# Reshaping a minibinder against a HicB antitoxin

The surface this binder covers is the edge of a β-sheet, with a helix alongside and acidic loops nearby. It belongs to a type II toxin-antitoxin system HicB family antitoxin from Haemophilus parahaemolyticus. The 76-residue binder lays its third strand along that edge and its second helix across the sheet.

Target sequence: MIFTVGVETPDNEDTAYGMIVPALCQLNYGCFSAADEVKDLLPMVTEAIEGNLEIMAEENFDITSIVDKGYAHYKNDPEYANFDSWLLVDIDITPYLKESHKIEISVPDYLLQRIDRRINAMGNVYQDRSRFFATAAHRELYAHSNKEM

Starting binder: MRKSFPEAVQEALAELLPEYRIELFELGSESYALIARNPDGEVLLRASLPASMRTGVFPPREYERILDYFRRRLRA

Folding the sequences together gives this model.
Amino acid sequence: MIFTVGVETPDNEDTAYGMIVPALCQLNYGCFSAADEVKDLLPMVTEAIEGNLEIMAEENFDITSIVDKGYAHYKNDPEYANFDSWLLVDIDITPYLKESHKIEISVPDYLLQRIDRRINAMGNVYQDRSRFFATAAHRELYAHSNKEM
Amino acid sequence: MRKSFPEAVQEALAELLPEYRIELFELGSESYALIARNPDGEVLLRASLPASMRTGVFPPREYERILDYFRRRLRA
Repeated sequence: MIFTVGVETPDNEDTAYGMIVPALCQLNYGCFSAADEVKDLLPMVTEAIEGNLEIMAEENFDITSIVDKGYAHYKNDPEYANFDSWLLVDIDITPYLKESHKIEISVPDYLLQRIDRRINAMGNVYQDRSRFFATAAHRELYAHSNKEM
Repeated sequence: MRKSFPEAVQEALAELLPEYRIELFELGSESYALIARNPDGEVLLRASLPASMRTGVFPPREYERILDYFRRRLRA
């Protein structure tokens, strides 16, 4: 998938380059990056985009629904007037597409019975055990999202 | 020592938007995610941003763009 990236050249050599990804910022998955040098622009923004794609995949966002309006659209938009250069970045989205993998896990029988009762009681939330575990894993991952050390 | 760029943005957003919980977590070696939650714990907005710059000097307009991005989308 091609992402258009706006680049703002710094006013002096002590300030970093700024970058924005409008296709993601138009969603609730904003994407901002920076780099100290021109050689770092691509690796820095690539990590930022792929980080957003990872979050989107974890949250079951349809990544194929992302719309990049093209550099001609963004370069003429007054909102992006301070971006003096534009990159087209091709990201392989295949790793972030929703693919299910079958895994085998051991769960204590008493816990599995409680899970099955919850699934039955909340069928509009959990369609099966697989959905229950995926939802629980997402919640657990977010429970530690503000850990700072 | 100085706050990192993500920490400075998080702190500023927490002050500007006290009704939201502004959380920061690592995405990679050079990137962080900012997350805004409502009081019920629902994630309303996410953004990726750079971890830090070698000199510690942030792109000034990018800082303001990130603040404005959160303000506009959460207060819209």

Every structure here is computed, and each effect on binding comes from a calculated score rather than an experiment. Each candidate is compared with the parent sequence, the best design so far. Edits always refer to the binder, and target residues are identified as such.

## Candidate 1: p.Phe25Val/p.Leu27Phe

Phe25, in the first strand, grazes the target's Ile55, while loop residue Leu27 rests on its Gly51 and Ile55. What comes of moving the aromatic ring along the chain?

Result: The pair is predicted to be tolerated, and the parent sequence stays. Val25 has no lasting contact and Phe27 keeps only the target's Gly51, suggesting that this edge has some latitude.

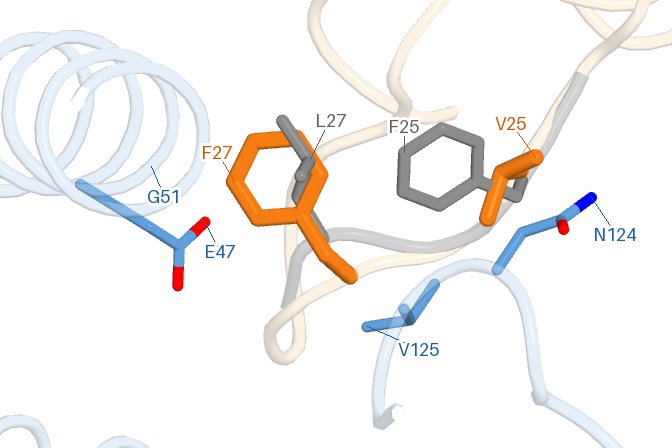
Close-up of p.Leu27Phe/p.Phe25Val near target Glu47 and Gly51, with old side chains gray, new ones orange and target residues blue. In every panel, a dashed line is a polar contact in that particular model; the description keeps to bonds found in a majority of the models.

## Candidate 2: p.Arg21Ile/p.Met53Leu

Arg21, in the first strand, makes no lasting target contact. Loop residue Met53 nestles against the target's Ala16, Ala34, Ala35 and Asp36. How do branched hydrophobic side chains fare here?

Result: This candidate comes out ahead in the prediction and becomes the parent sequence. Ile21 stays off the interface and Leu53 keeps methionine's partners, while binder Gly56 and Val57 gain backbone hydrogen bonds to target Asp36 and Asp14, respectively. The less flexible leucine may settle the loop, though neither edit is tested alone.

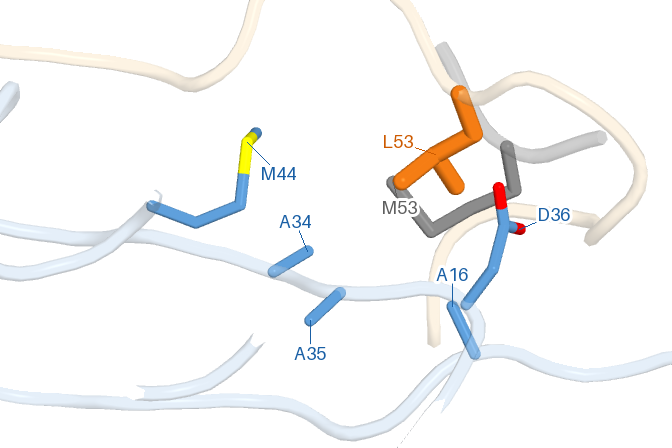
The p.Met53Leu edit beside target Ala16, Ala34, Ala35 and Asp36.

## Candidate 3: p.Phe25Gln/p.Leu49Phe

In the new parent sequence, Phe25 leans on the target's Tyr142, and Leu49, in the third strand, brushes its Phe32. What happens when one site loses a ring and the other gains one?

Result: The candidate is inferior by the score. Gln25 leaves the target, and Phe49 gets no better hold on target Phe32. Since valine at 25 also loses contact in a tolerated pair, the contacts do not explain the decline well.

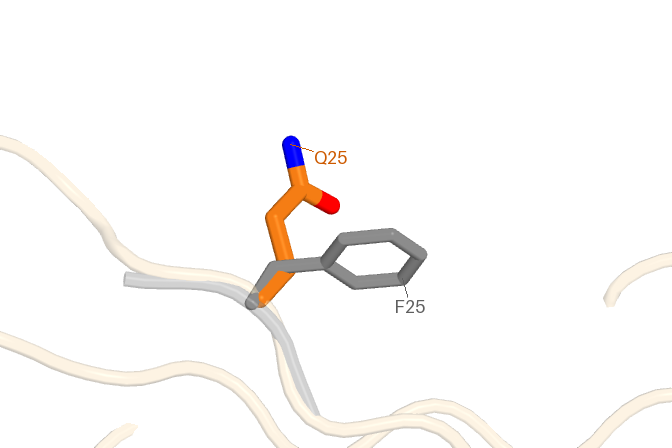
The p.Phe25Gln edit, with no target residue close enough to draw.

## Candidate 4: p.Arg54Asn/p.Thr55Ser/p.Val57Thr/p.Arg73Val

Binder loop residues Arg54 and Thr55 hydrogen-bond through their backbones to target Asp36, and Val57 to target Asp14 and Ala16. Arg54 also forms a salt bridge with target Asp40, while helix residue Arg73 bonds to target Gln26 and Asn28. What do compact, uncharged replacements do?

Result: These edits are predicted to be damaging. Asn54 and Ser55 lose steady contact, Thr57 merely rests on target Asp14, and Val73 hardly reaches target Asn28. Loosening of the loop is a likely cost.

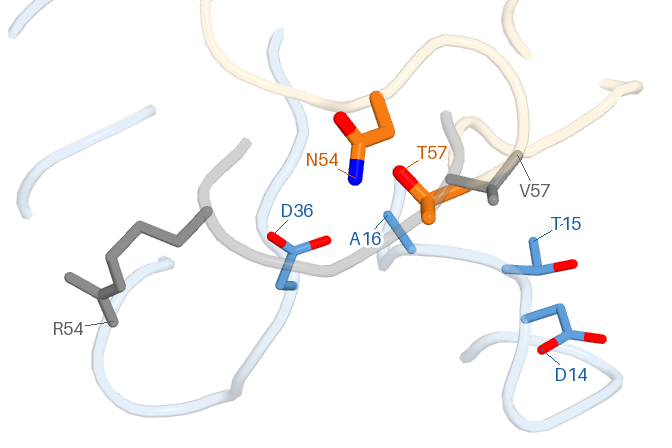
The p.Val57Thr/p.Arg54Asn edits near target Asp14, Thr15, Ala16 and Asp36.

## Candidate 5: p.Leu27Val/p.Val57Phe/p.Ile66Thr

Leu27 touches the target's Ile55, Val57 pairs with the backbone of its Asp14 and Ala16, and helix residue Ile66 sits on its Phe32. How does redistributing hydrophobic bulk play out?

Result: It comes out far behind in the prediction. All the new side chains only skim the target, and the backbone bonds at 57 vanish. The ring may fit the loop poorly, and threonine offers less nonpolar surface to target Phe32.

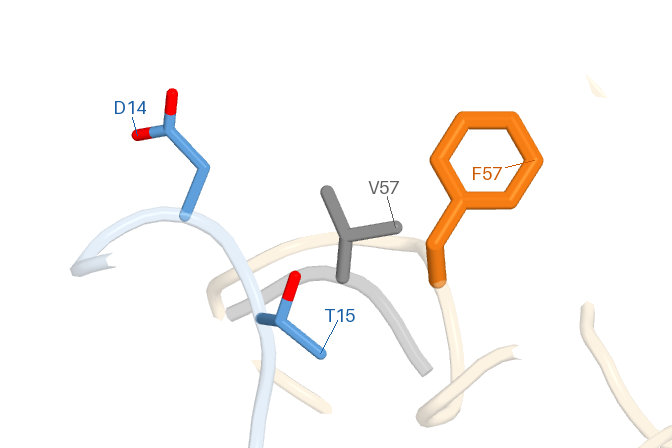
The p.Val57Phe edit near target Asp14 and Thr15.

## Candidate 6: p.Glu26Phe/p.Thr55Ile/p.Arg65Glu

Glu26, in the first strand, touches target Ser145, and Thr55 bonds to target Asp36. Helix residue Arg65 forms a salt bridge with target Glu8 and lies against target Phe83. What follows from added hydrophobicity and a reversed charge?

Result: The candidate is greatly inferior by the score. Phe26 finds no partner, although Ile55 adds packing on target Asp14, Thr15 and Asp36. Glu65 keeps target Phe83 but loses the salt bridge, plausibly a costly change on an acidic surface.

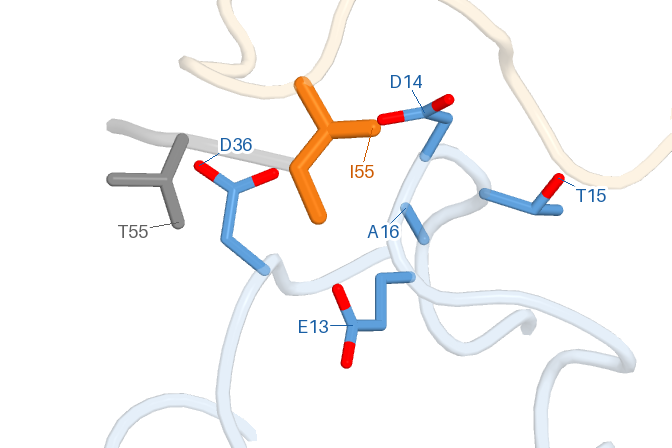
The p.Thr55Ile edit among target Asp14, Thr15 and Asp36.

## Candidate 7: p.Glu30Asn/p.Pro50Leu/p.Pro59Ile

Loop residue Glu30 grazes target Glu47. Pro50, in the third strand, rests on target Ser33 and Ala34, and loop residue Pro59 on target Thr15 and Ala16. What happens when both prolines and an acid are replaced?

Result: The combination is predicted to be severely damaging. The binder shifts, Asn30 loses contact, and Ile59 only brushes the target. Leu50 does gain backbone bonds to target Phe32 and Ala34, but its bulk against the target helix may contribute to the displacement.

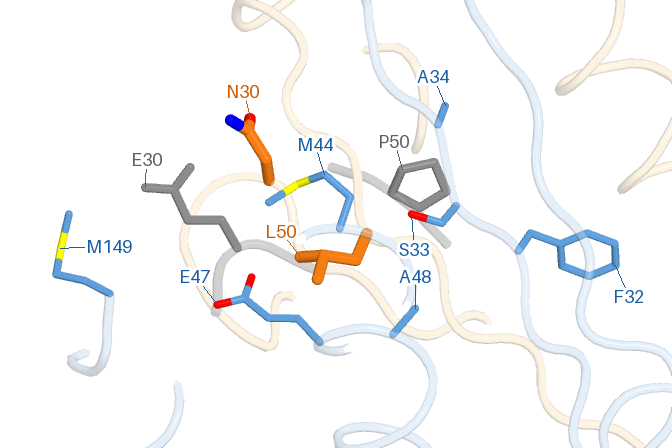
The p.Pro50Leu/p.Glu30Asn edits near target Phe32, Ala34, Met44 and Glu47.

## Candidate 8: p.Leu49Val/p.Arg54His

Leu49 lightly touches target Phe32. Arg54 bonds to target Asp36 through its backbone, with its charge near both target Asp40 and Lys39. How do shorter side chains compare?

Result: The score is essentially unchanged, so the parent sequence remains. Val49 still grazes target Phe32, and His54 keeps the backbone bond. Losing the salt bridge to target Asp40 may be offset by relief from repulsion by target Lys39.

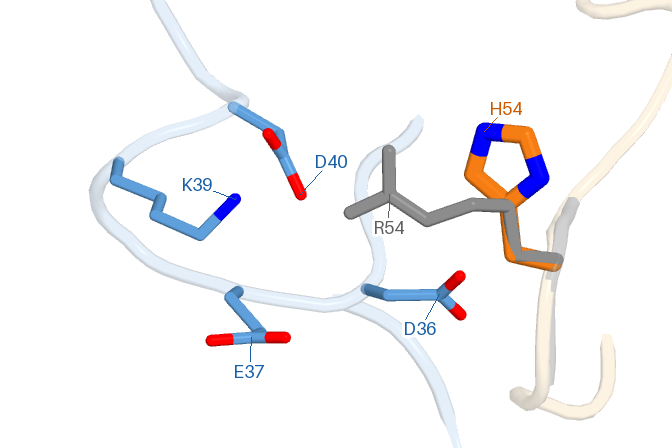
The p.Arg54His edit beside target Asp36, Lys39 and Asp40.

## Candidate 9: p.Glu26Asp/p.Leu44Lys/p.Pro59Ala/p.Arg61Met

Glu26 meets target Ser145, the backbone of strand residue Leu44 bonds to target Asn28, and Pro59 covers target Thr15 and Ala16. Helix residue Arg61 touches target Asn82 and forms salt bridges with target Glu8 and Asp11. What is the effect of changing these scattered sites?

Result: This set falls far behind in the prediction. Asp26 detaches, Lys44 and Ala59 barely reach their partners, and Met61 retains only packing on target Glu8. The losses probably add up, as nothing replaces them.

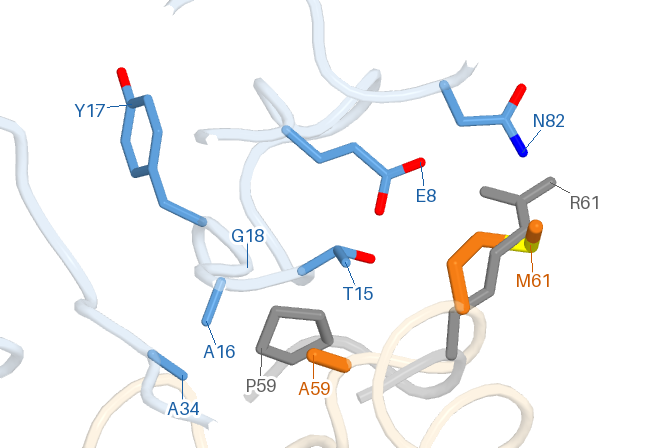
The p.Arg61Met/p.Pro59Ala edits near target Glu8, Thr15, Ala16 and Asn82.

## Candidate 10: p.Glu26Ile/p.Ala47Phe/p.Arg72Glu

Glu26 touches target Ser145, strand residue Ala47 lies on target Gly30 and Phe32, and helix residue Arg72 pairs with target Glu79. How does the interface respond to larger hydrophobic groups and an acid?

Result: By the score, the candidate is markedly inferior. Ile26 reaches target Ala143 and His144, Phe47 gains no partners over alanine, and Glu72 loses contact. The broken salt bridge and possible crowding at 47 are both suspects.

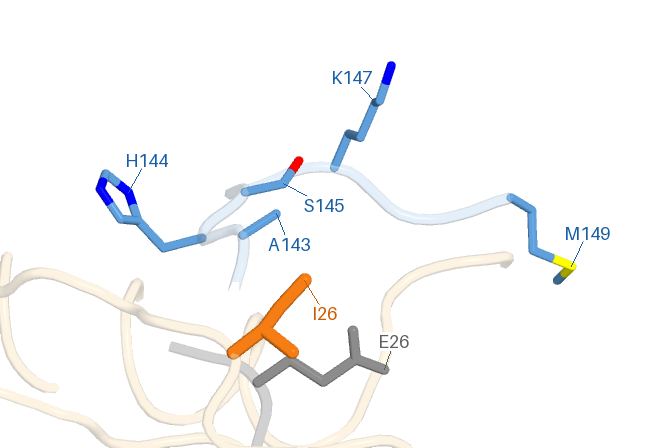
The p.Glu26Ile edit near target Ala143, His144 and Ser145.

## Candidate 11: p.Asp40Trp/p.Leu44Pro/p.Phe58Gln

Loop residue Asp40 skims target Met122, Asn124 and Val125. Leu44 makes its backbone bond to target Asn28, and loop residue Phe58 rests on target Ala34. What do tryptophan, proline and glutamine bring?

Result: Together they are predicted to be highly damaging. Each makes only glancing contact. Proline lacks an amide hydrogen and may distort the strand, while Gln58 gives up nonpolar packing on target Ala34.

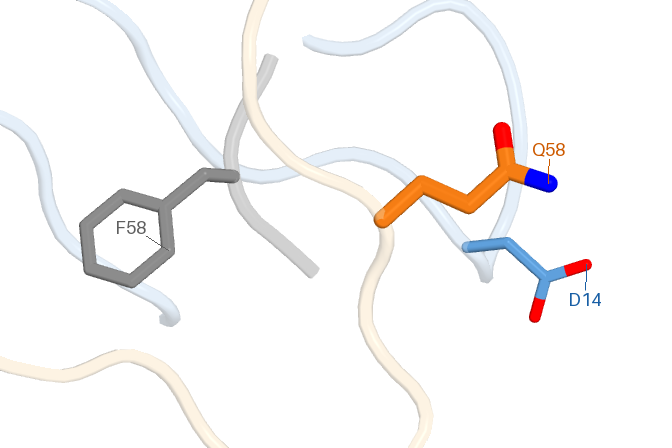
The p.Phe58Gln edit near target Asp14.

## Candidate 12: p.Glu26Lys/p.Arg46Lys/p.Leu53Lys

Strand residue Arg46 pairs with the backbone of target Asn28 and Gly30 and forms a salt bridge with target Glu59. Glu26 touches target Ser145, and Leu53 occupies the target's alanine patch. How does lysine suit these places?

Result: The candidate comes out behind in the prediction. Lys46 preserves arginine's interactions, but Lys26 and Lys53 make no steady contact. Neighboring backbone bonds to target Asp36 also go, suggesting that the patch wants a nonpolar residue at 53.

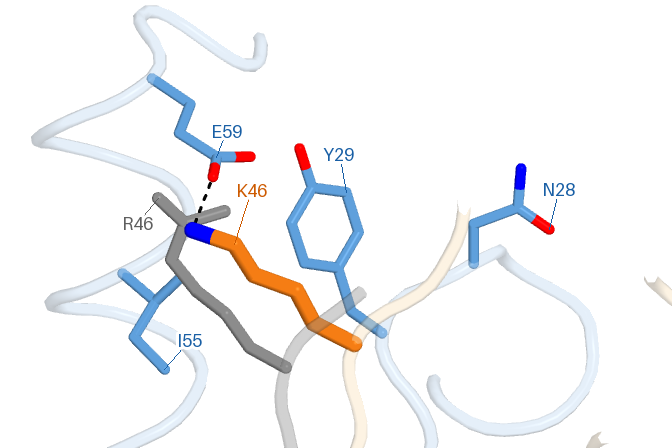
The p.Arg46Lys edit beside target Tyr29, Ile55 and Glu59.

## Candidate 13: p.Leu45Gln/p.Arg46Glu/p.Leu53Tyr/p.Arg73Gln

Strand residue Leu45 rests on target Asn28, and Arg73 bonds to target Gln26 and Asn28. Arg46 pairs with target Glu59, while Leu53 covers the alanine patch. What comes of more polar groups and less positive charge?

Result: The outcome is far inferior by the score. Gln45 adds a hydrogen bond to target Asn28, but Gln73 loses its bonds and Tyr53 loses target Ala35. Glu46 now faces target Glu59, a likely source of repulsion.

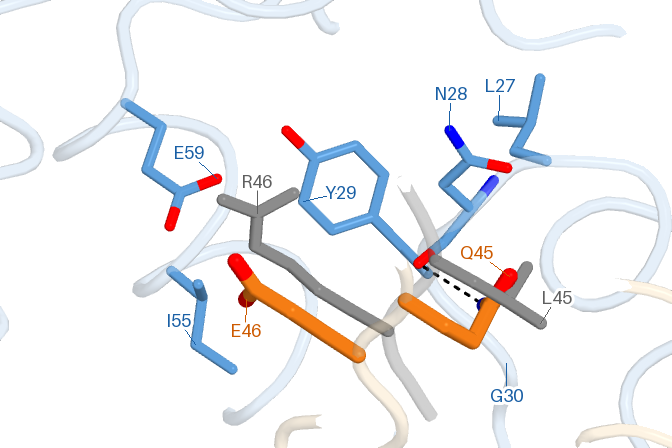
The p.Arg46Glu/p.Leu45Gln edits near target Asn28, Tyr29 and Glu59.

## Candidate 14: p.Pro50Ala/p.Ser52Lys/p.Glu62Leu

In the third strand, Pro50 rests on target Ser33 and Ala34, and Ser52 grazes target Met44. Helix residue Glu62 bonds to the backbone of target Met19. What happens with a small residue, a base and a hydrophobic residue in their places?

Result: The edits are predicted to be advantageous and enter the parent sequence. Ala50 pairs with the backbone of target Phe32 and Ala34, and Lys52 continues the pairing to target Ala34 and Asp36 while forming a salt bridge with target Asp40. Leu62 packs against target Gly18 and Phe32.

Removing proline frees an amide hydrogen, which likely lets the shared sheet extend, and alanine needs less room than the leucine of candidate 7. Credit still belongs to the group.

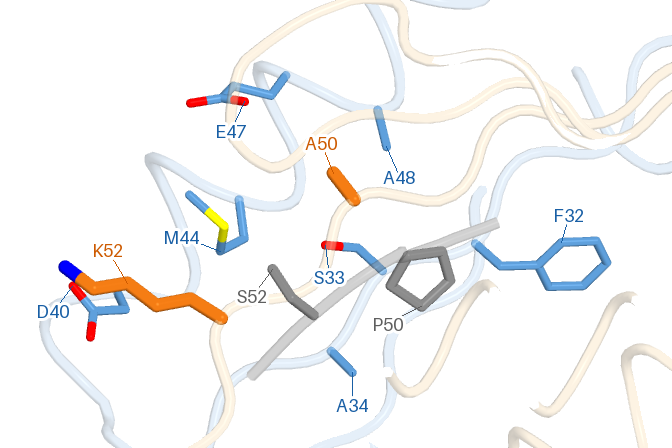
The p.Pro50Ala/p.Ser52Lys edits along target Phe32, Ala34, Asp40 and Met44.

## Candidate 15: p.Ser48Leu/p.Lys52Arg/p.Pro59Leu/p.Arg61Ser

Ser48 pairs with the target strand and hydrogen-bonds to target Ala48 and Asn52. Lys52 bridges to target Asp40, Pro59 covers target Ala16 and Ala34, and Arg61 bridges to target Glu8 and Asp11. How does exchanging some of these polar contacts for hydrophobic bulk fare?

Result: This candidate is superior by the score and becomes the parent sequence. Leu48 keeps the strand pairing and lies against target Gly51, Asn52 and Ile55, while Arg52 retains the salt bridge. Leu59 adds target Tyr17 and Gly18, and Ser61 hydrogen-bonds to target Glu8 and Asn82. Broader packing and close polar contacts may outweigh the lost charge pairs.

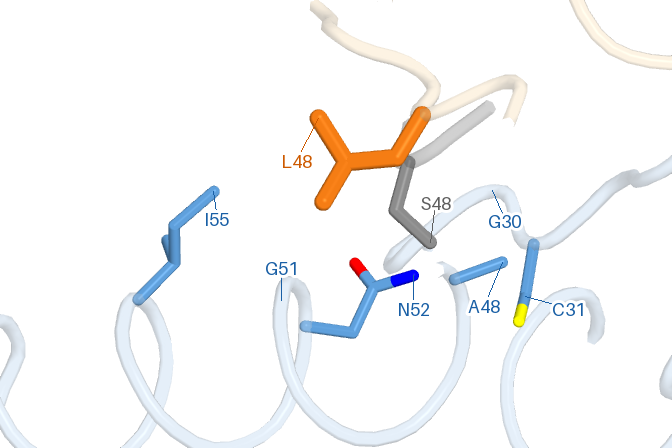
The p.Ser48Leu edit against target Gly51, Asn52 and Ile55.

## Candidate 16: p.Glu30Tyr/p.Ala51Val/p.Arg52Lys

Glu30 rests on target Met44 near the like-charged target Glu47. Strand residue Ala51 brushes target Ala34 and Met44, and Arg52 pairs with target Asp40. What do a ring, a branch and a different base change?

Result: The prediction is about level, and the parent sequence is kept. Tyr30 holds target Met44 without the charge conflict, Val51 packs on target Ala34, and Lys52 mirrors arginine. Either base appears to serve at 52.

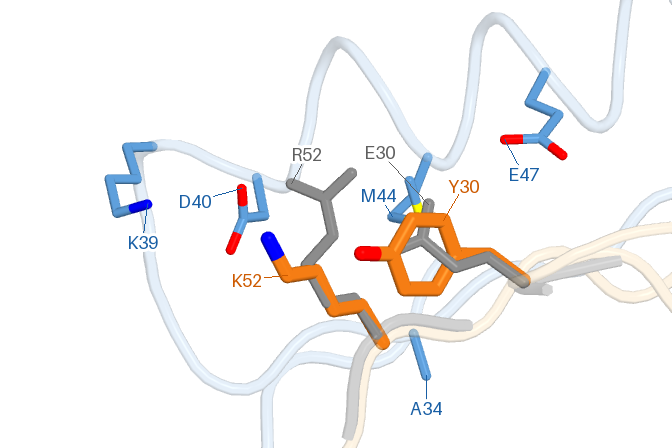
The p.Arg52Lys/p.Glu30Tyr edits near target Asp40, Met44 and Glu47.

## Candidate 17: p.Glu30Tyr/p.Arg73Gln

Glu30 again starts beside target Met44 and Glu47, while Arg73 bonds to target Cys25 and Asn28. What is the effect of neutralizing both?

Result: The pair is predicted to be tolerated, without displacing the parent sequence. Tyr30 stays on target Met44 and Gln73 keeps a hydrogen bond to target Asn28, so neither charge seems essential here.

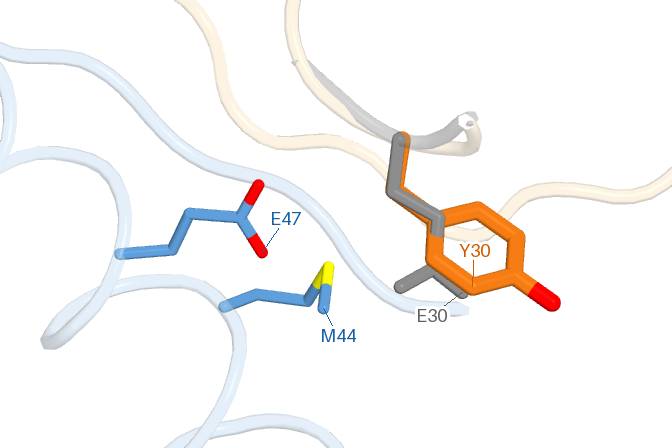
The p.Glu30Tyr edit beside target Met44 and Glu47.

## Candidate 18: p.Leu27Thr/p.Leu49Trp/p.Ala50Val/p.Leu53Tyr

Leu27 now has no steady contact, and Leu49 covers target Phe32 and Ser33. Ala50 pairs with the target strand and touches its helix, while Leu53 sits on target Ala34 and Ala35. How does extra bulk along this stretch fare?

Result: It comes out behind in the prediction. Thr27 grazes target Tyr142, Trp49 loses target Ser33, and Val50 keeps its pairing but loses target Met44. Tyr53 slips off the alanines, hinting that the larger side chains fit less snugly.

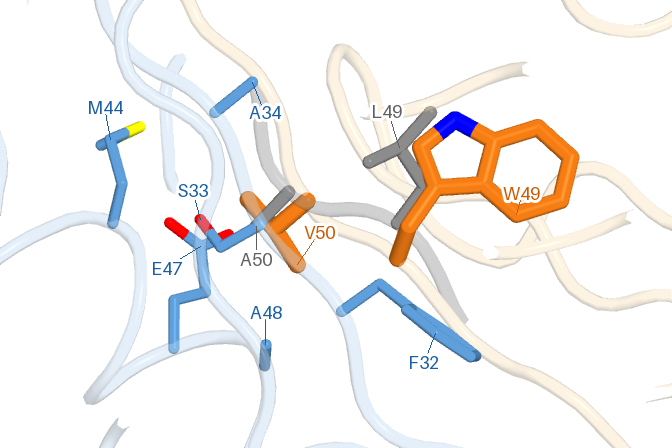
The p.Ala50Val/p.Leu49Trp edits near target Phe32, Ser33, Ala34 and Met44.

## Candidate 19: p.Leu53Met/p.Ile66Thr

Leu53 rests on target Ala34 and Ala35, and Ile66 on target Phe32. What happens when methionine returns alongside a polar residue in the helix?

Result: The pair is predicted to be very damaging. Met53 touches target Ala16 and Ala34, and Thr66 still meets target Phe32, so the contacts hardly explain the size of the drop. Threonine at 66 also appears in candidate 5 and may suit this aromatic surface poorly, but it is never isolated.

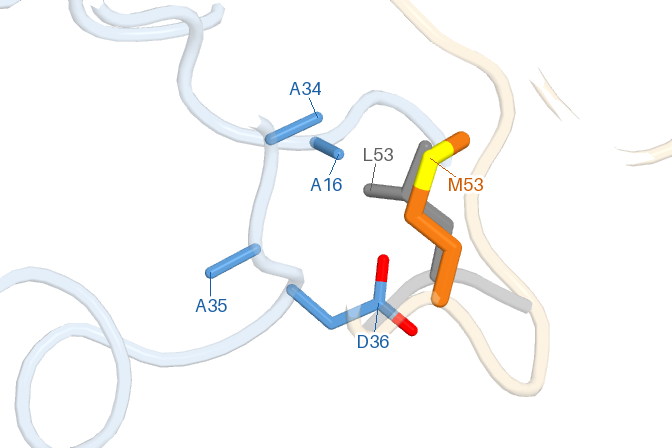
The p.Leu53Met edit beside target Ala16, Ala34 and Ala35.

## What this target wants

The best design is candidate 15, which carries forward the edits of candidates 2 and 14. It is far superior to the start by the score, and its modelled interface is confident.

Final binder: MRKSFPEAVQEALAELLPEYIIELFELGSESYALIARNPDGEVLLRALLAARLRTGVFLPSLYERILDYFRRRLRA

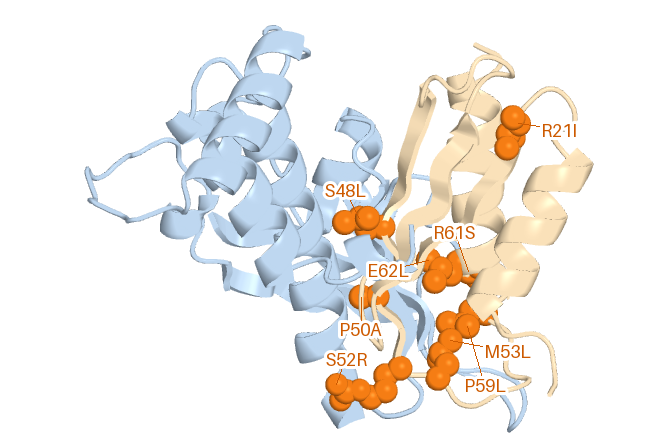
The final complex, with the target pale blue, the binder pale orange and side chains that differ from the start as orange spheres.

The predictions favor a binder strand whose positions 48, 50 and 52 pair with the target backbone from Gly30 to Asp36. The preferred combination has leucine at 48 against the target helix, a small residue with a free amide at 50, and lysine or arginine at 52 facing target Asp40.

Around that strand, they favor aliphatic packing: binder Leu53 and Leu59 on the target's alanine-rich patch, and Leu62 and Ile66 on target Phe32, which binder Ala47 and Tyr69 also cover. Polar contacts line the rim, with binder Ser61 at target Glu8, Arg46 at target Glu59, and Arg65 and Arg72 at target Glu79.

The predictions disfavor candidates with acids at binder positions 46, 65 or 72, lysine or tyrosine at 53, threonine at 66, proline at 44, or large rings at 47, 49 or 57. Because these edits all come in groups, each individual preference remains an inference.